Scientist: The target is a BamD-family outer membrane protein assembly factor from Treponema: MKVTSIKKIFITLALAAVFASCASTPKEIPQDLTAQELIQKGQTEFENGRYKASLRYYNAVTERFAGEPAVYVEATYEIGHLFMKQKKYDKAEAVFQDLIDLYAAAQPGTLPGSYRKLSELEMEKIQAKKQ

The starting design is a nanobody, numbered sequentially: QVQLQESGGGLVQPGGSLRLSCAASGSLSGVIYMGWYRQAPGKQREQVATILADGTTGYADSVKGRFTISRDNAKNTVYLQMNSLKPEDTAVYYCNAVRHKGGPFTEKSWGQGTQVTVSS

In silico complex, binder last:
């Protein structure tokens, strides 16, 4: 029994090493990137169909730049959009609702207006899927 | 988790002033906005004033020019200065904080509320 477990561990480590060699996921996203650079990298990965990498760049924006509401809402919207592309509707719904709540808390004209409207349209699409 | 403790409520005559305080503690990194909401008996909770992480503010139309939200970052405290109080301002006032929690998701925290009564 222990010999079988050791073989499974070695095989798993070998597969992980091969998978890690082939993965385009960096060890760490550089801390010195600006919000704009992270958004650009997220967009580039999205356009190339690499949704996990795109998500990592947009998550770096929401983690590092919560203090800059305009870039925060942009990155958050794009993450919701990524969840829609992956048909992860429950996660997308939570994200778009959080955005709508943030816009309701903000004074009109203080945040980019397009992401409120886009989030509301995405919510309508999600509700249609539940029917 | 953000813990919120309100203070400063009370009974005041019409035209009077009160200052509410909301002391925040716990996991304060990633706060996106904080604010004051109120709920009168038989009514839904409504926004009164908010302050975003960059310092911009938002107010309900019914309180503009009378109420001022401010923040003291050194004390992790948000204030609501309420001037020219009217009987229709009578409500329980709640502080809230919305914080980035992980990925795109948020955590919403509420205080227990403080009663404001404006009456002769």

How does it sit?

Colleague: Against a mostly helical surface. CDR1 touches target Y72, L102 and A105, while CDR2 meets G67, P69, A105 and A106. CDR3 stretches from target T62 across I79 and V95 to D98 and D101. The structures, and the effects of every mutation, are computed by a prediction model rather than measured.

Scientist: The first trial is T50L in CDR2. The threonine rests on target A105 and hydrogen-bonds to its backbone. Does T50L disrupt association?

Colleague: Yes, predicted association is badly disrupted, and the model finds no reliable placement. Leucine lacks the hydroxyl and may be too bulky so near the target's backbone.

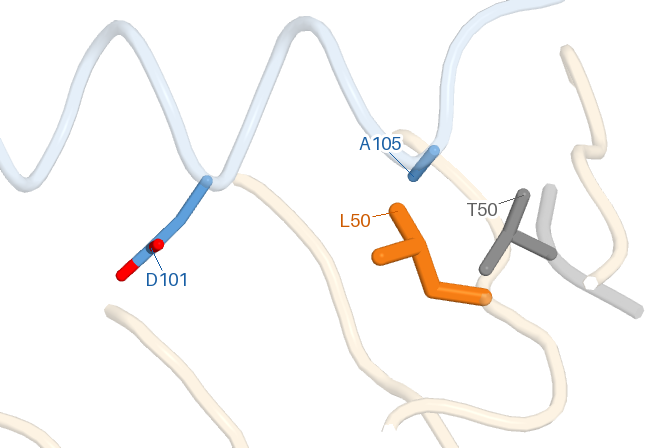
T50L beside target D101 and A105, with the old side chain gray, the new one orange and target residues blue. In every panel, a dashed line is a polar contact in that particular model; the text counts only contacts that most of the models share.

Scientist: In G58Y/K108L, the CDR2 glycine only grazes target A105 and Q107, and the CDR3 lysine forms a salt bridge with target D101. Does the pair improve or worsen binding?

Colleague: Neither; it looks neutral in the prediction, so the starting design stays. Y58 lies against target Q107, but L108 makes no lasting contact and binder T50 loses A105. Gains and losses may cancel.

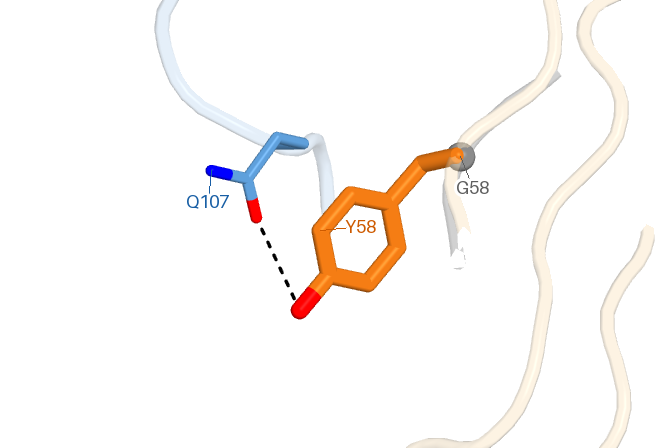
G58Y beside target Q107, with the old binder overlaid on the new pose.

Scientist: CDR3's H100 touches target T62, E63 and Y72, hydrogen-bonding to the tyrosine. Does H100R improve complementarity?

Colleague: Yes, predicted binding improves, making this the running best. Arginine keeps those neighbours and hydrogen-bonds to the backbone of T62 instead. Its reach, and its positive charge near E63, probably suit this patch.

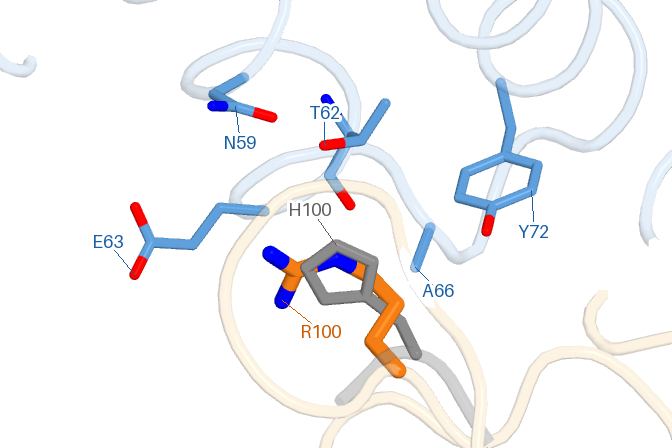
H100R among target N59, T62, E63, A66 and Y72.

Scientist: R99T/T106V is also in CDR3. R99 has no regular partner, while T106 lies against target D98 and hydrogen-bonds to it. Does the pair undermine what the running best does well?

Colleague: No, it is predicted to build on it, and both mutations carry forward. T99 makes no lasting contact either, and V106 still lies against D98. Valine keeps threonine's shape, so the hydroxyl seems dispensable, but neither mutation can be credited alone.

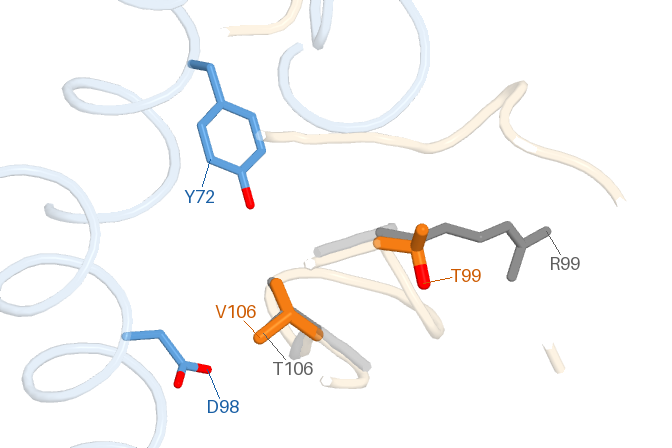
R99T/T106V with target Y72 and D98.

Scientist: P104 in CDR3 sits on target I79 and V95. Would P104L hurt the binder's grip?

Colleague: Yes, it is expected to weaken binding. Leucine moves to target L55 and N59, and binder R100 loses its hydrogen bond to T62. Proline's rigid ring probably holds the loop against the hydrophobic patch.

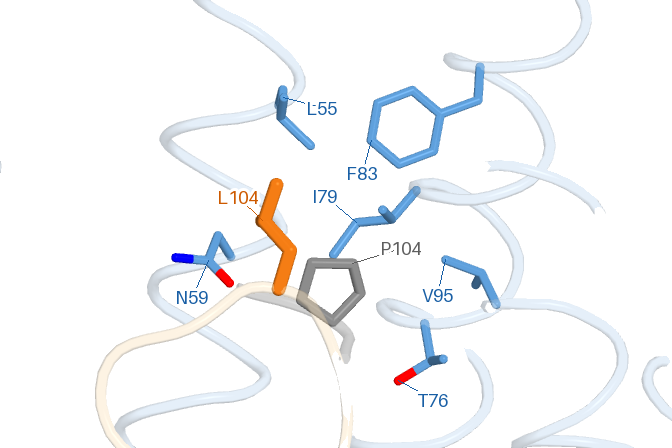
P104L with target L55, N59, T76, I79, F83 and V95.

Scientist: K108 still pairs with target D101. How does K108G affect the thermodynamic favourability of binding?

Colleague: It goes down sharply in the prediction, leaving no dependable pose. Leucine was tolerated here alongside G58Y, so the lost salt bridge may not be the whole explanation. Glycine could make CDR3 too flexible.

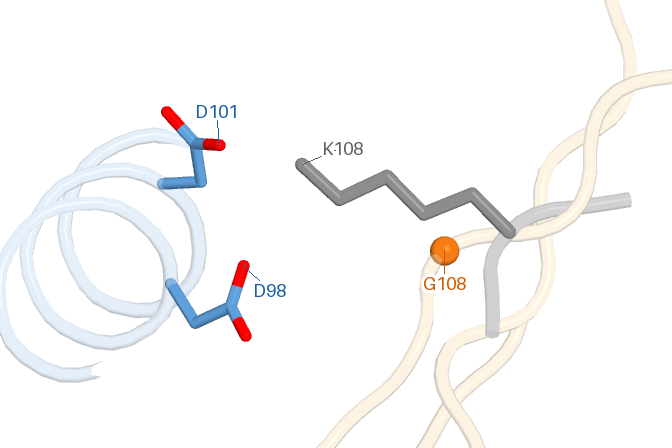
K108G near target D98 and D101.

Scientist: Y33 in CDR1 contacts target L102 and A105. Does Y33F disrupt association?

Colleague: No, predicted association is promoted, giving a new running best. Phenylalanine keeps both contacts and adds target A106. Binder I32 gains A66 and P69, and framework Y37 takes over from T50 in hydrogen-bonding to A105's backbone. Removing the hydroxyl probably lets the ring settle better among nonpolar side chains.

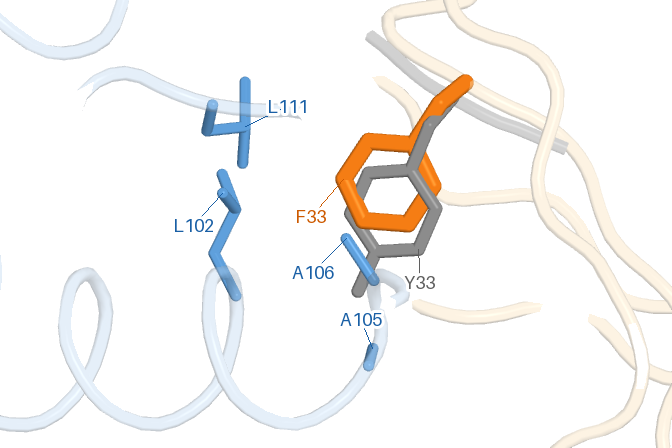
Y33F with target L102, A105, A106 and L111, with the old binder overlaid on the new pose.

Scientist: The backbone of CDR3's G103 hydrogen-bonds to target T62. Can you tell me whether G103Q improves or worsens binding?

Colleague: The prediction is that it worsens it. Glutamine bonds to T62 and reaches target N59 and I79, but binder I32 loses A66, and both I32 and A53 lose P69. Making room for a side chain may shift the other loops.

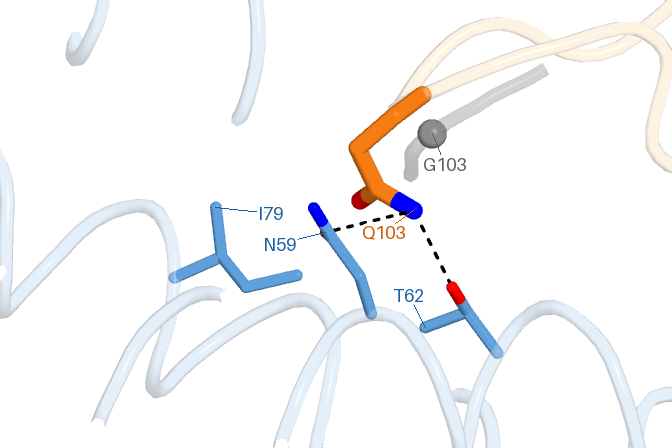
G103Q with target N59, T62 and I79.

Scientist: Take V98I/K108P in CDR3. The valine touches target L102, and the lysine now only brushes target D101 and A105. Does the pair improve complementarity?

Colleague: No, predicted binding worsens. I98 adds target A105, while P108 has no lasting partner. Proline might distort the base of the loop, or isoleucine might crowd it; this trial cannot separate them.

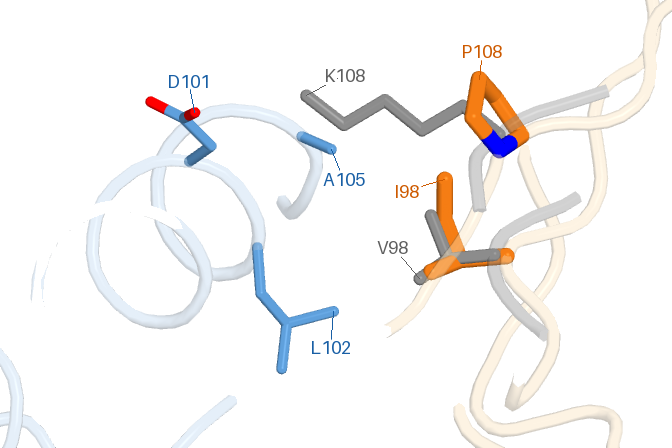
V98I/K108P with target D101, L102 and A105.

Scientist: In G58Q/F105H, the glycine skims target Q107 and T110, and the CDR3 phenylalanine rests on target A94, V95 and D98. Does this undermine the running best?

Colleague: Yes, severely in the prediction, with no trustworthy pose. Histidine is more polar and may suit A94 and V95 poorly, but glutamine at 58 could equally be responsible.

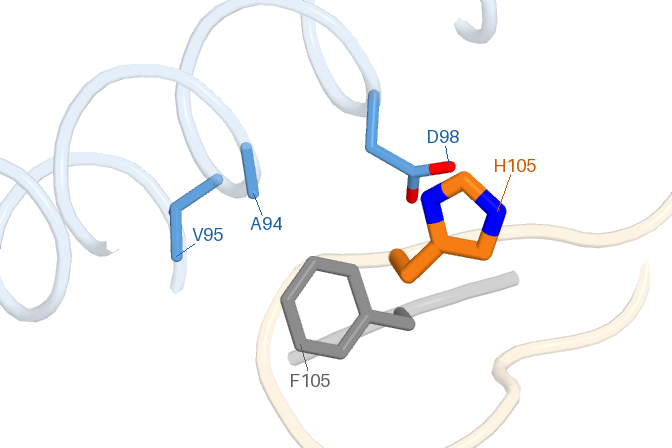
F105H with target A94, V95 and D98, with the variant overlaid on the earlier pose.

Scientist: I32 in CDR1 nestles against target A66, P69 and Y72. Would I32F hurt the grip?

Colleague: Yes, it is predicted to weaken binding greatly. The ring keeps A66 and Y72 but loses P69, as does binder A53. Binder R100 gains a salt bridge to E63 yet leaves Y72. The ring is probably too large for this spot.

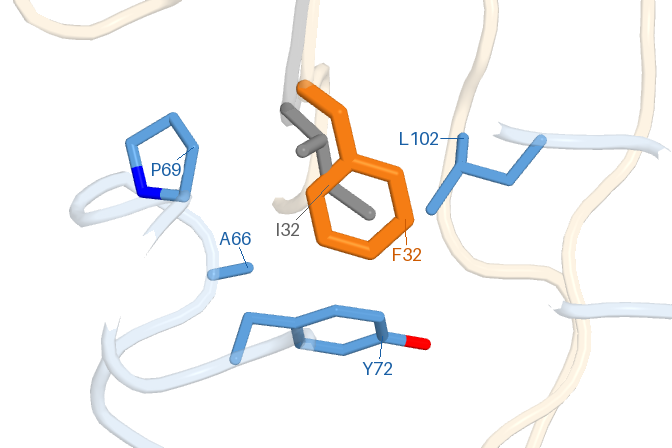
I32F with target A66, P69, Y72 and L102.

Scientist: Binder T50 now lies against target A106 and Q107, hydrogen-bonding to the latter's backbone. What does T50N do to the favourability of binding?

Colleague: The computed favourability goes down. Asparagine keeps those contacts, though framework Q47 loses a hydrogen bond to A106's backbone. Together with leucine's result, that suggests threonine's compact shape matters beyond its polarity.

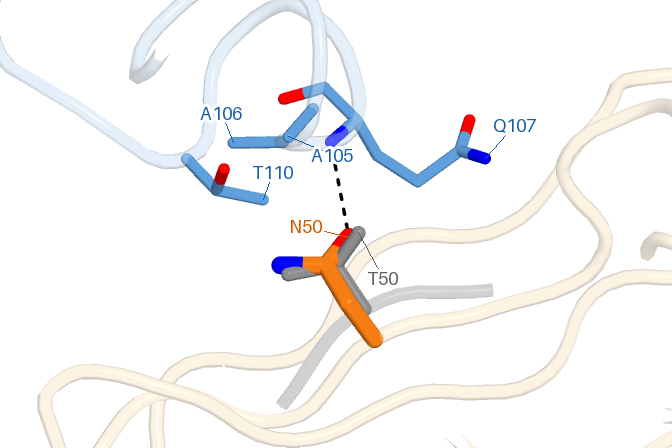
T50N with target A105, A106, Q107 and T110.

Scientist: Back at I32, on target A66, P69 and Y72, does I32L disrupt association?

Colleague: No, predicted association is essentially unaffected, and isoleucine stays. Leucine keeps A66 and Y72, while P69 and a little CDR3 contact are lost. Since phenylalanine also lost P69, side-chain size probably matters more than that contact.

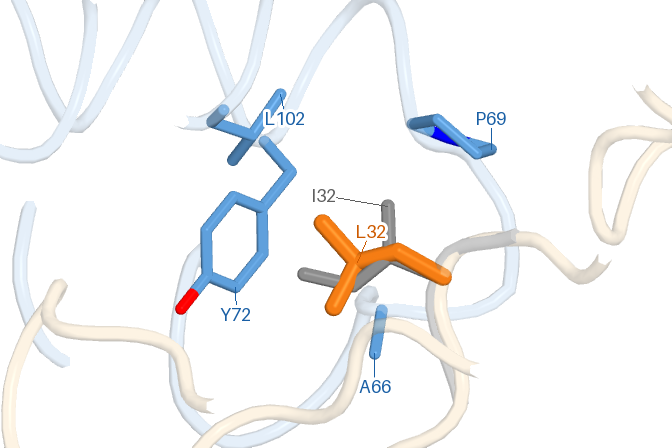
I32L with target A66, P69, Y72 and L102.

Scientist: G103 still bonds through its backbone to target T62. Does G103D improve or worsen binding?

Colleague: It worsens predicted binding considerably. Aspartate finds no lasting partner, binder P104 loses its backbone bond to Y72, and binder I32 and A53 lose contacts, as with glutamine. The loop seems to need glycine, and an unpaired charge may add to the cost.

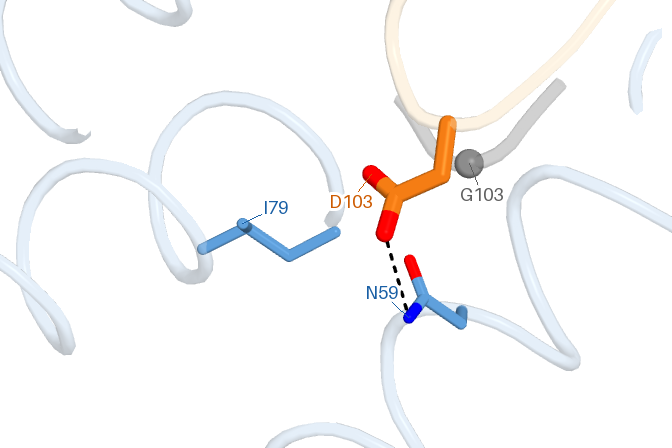
G103D near target N59 and I79.

Scientist: G58 makes only glancing contact with target Q107 and T110. Does G58Y alone improve complementarity?

Colleague: No, predicted binding worsens drastically, and no convincing pose emerges. Tyrosine was tolerated alongside K108L in the starting design, so its effect seems to depend on context. The contacts don't explain why.

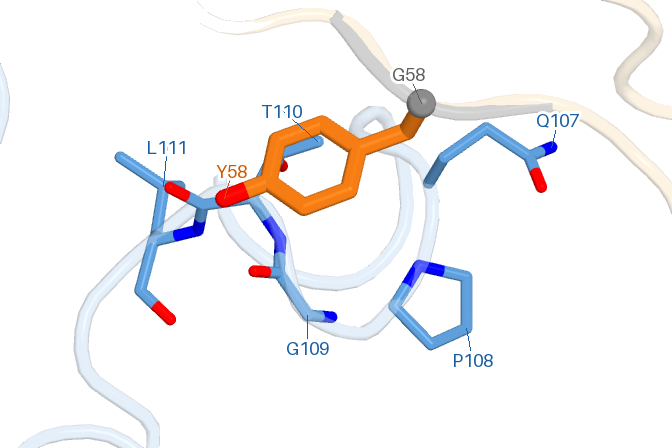
G58Y with target Q107, P108, G109, T110 and L111, with the variant overlaid on the earlier pose.

Scientist: Which design is best overall?

Colleague: The one carrying Y33F/R99T/H100R/T106V, with a confidently modelled interface and far better predicted binding than the start: QVQLQESGGGLVQPGGSLRLSCAASGSLSGVIFMGWYRQAPGKQREQVATILADGTTGYADSVKGRFTISRDNAKNTVYLQMNSLKPEDTAVYYCNAVTRKGGPFVEKSWGQGTQVTVSS

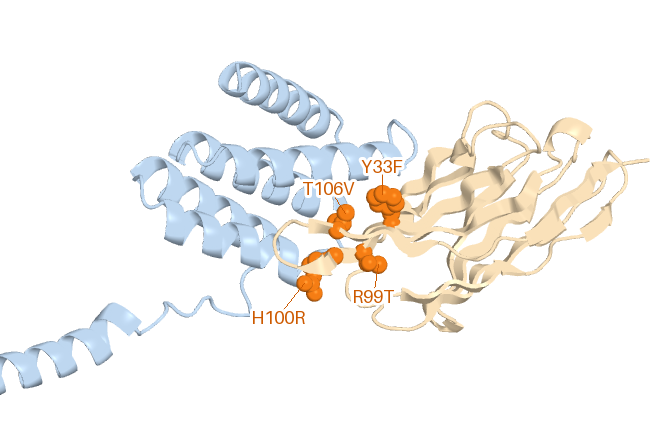
The final complex, with the target pale blue, the binder pale orange and side chains that differ from the start as orange spheres.

Scientist: So what does this target want from a binder?

Colleague: The predictions favor nonpolar packing supported by backbone hydrogen bonds. Binder position 32 needs a medium aliphatic side chain against target A66 and Y72, and 33 prefers phenylalanine on L102, A105 and A106. Compact T50 and framework Y37 and Q47 bond to the target's backbone from A104 to Q107, while binder L52, A53 and D54 gather around P69.

In CDR3, they favor arginine at 100 beside target E63 and Y72, glycine at 103 by T62, and proline at 104 on I79 and V95. Binder F105 covers A94 and V95, and V106 meets Y72 and L102, though neither position was varied alone.

They argue against an aromatic ring at 32, larger residues at 50, glutamine or aspartate at 103, leucine at 104 and glycine at 108. Bulk at 58 is risky. Even a side chain that gains contacts can lower predicted binding when neighbouring loops lose theirs.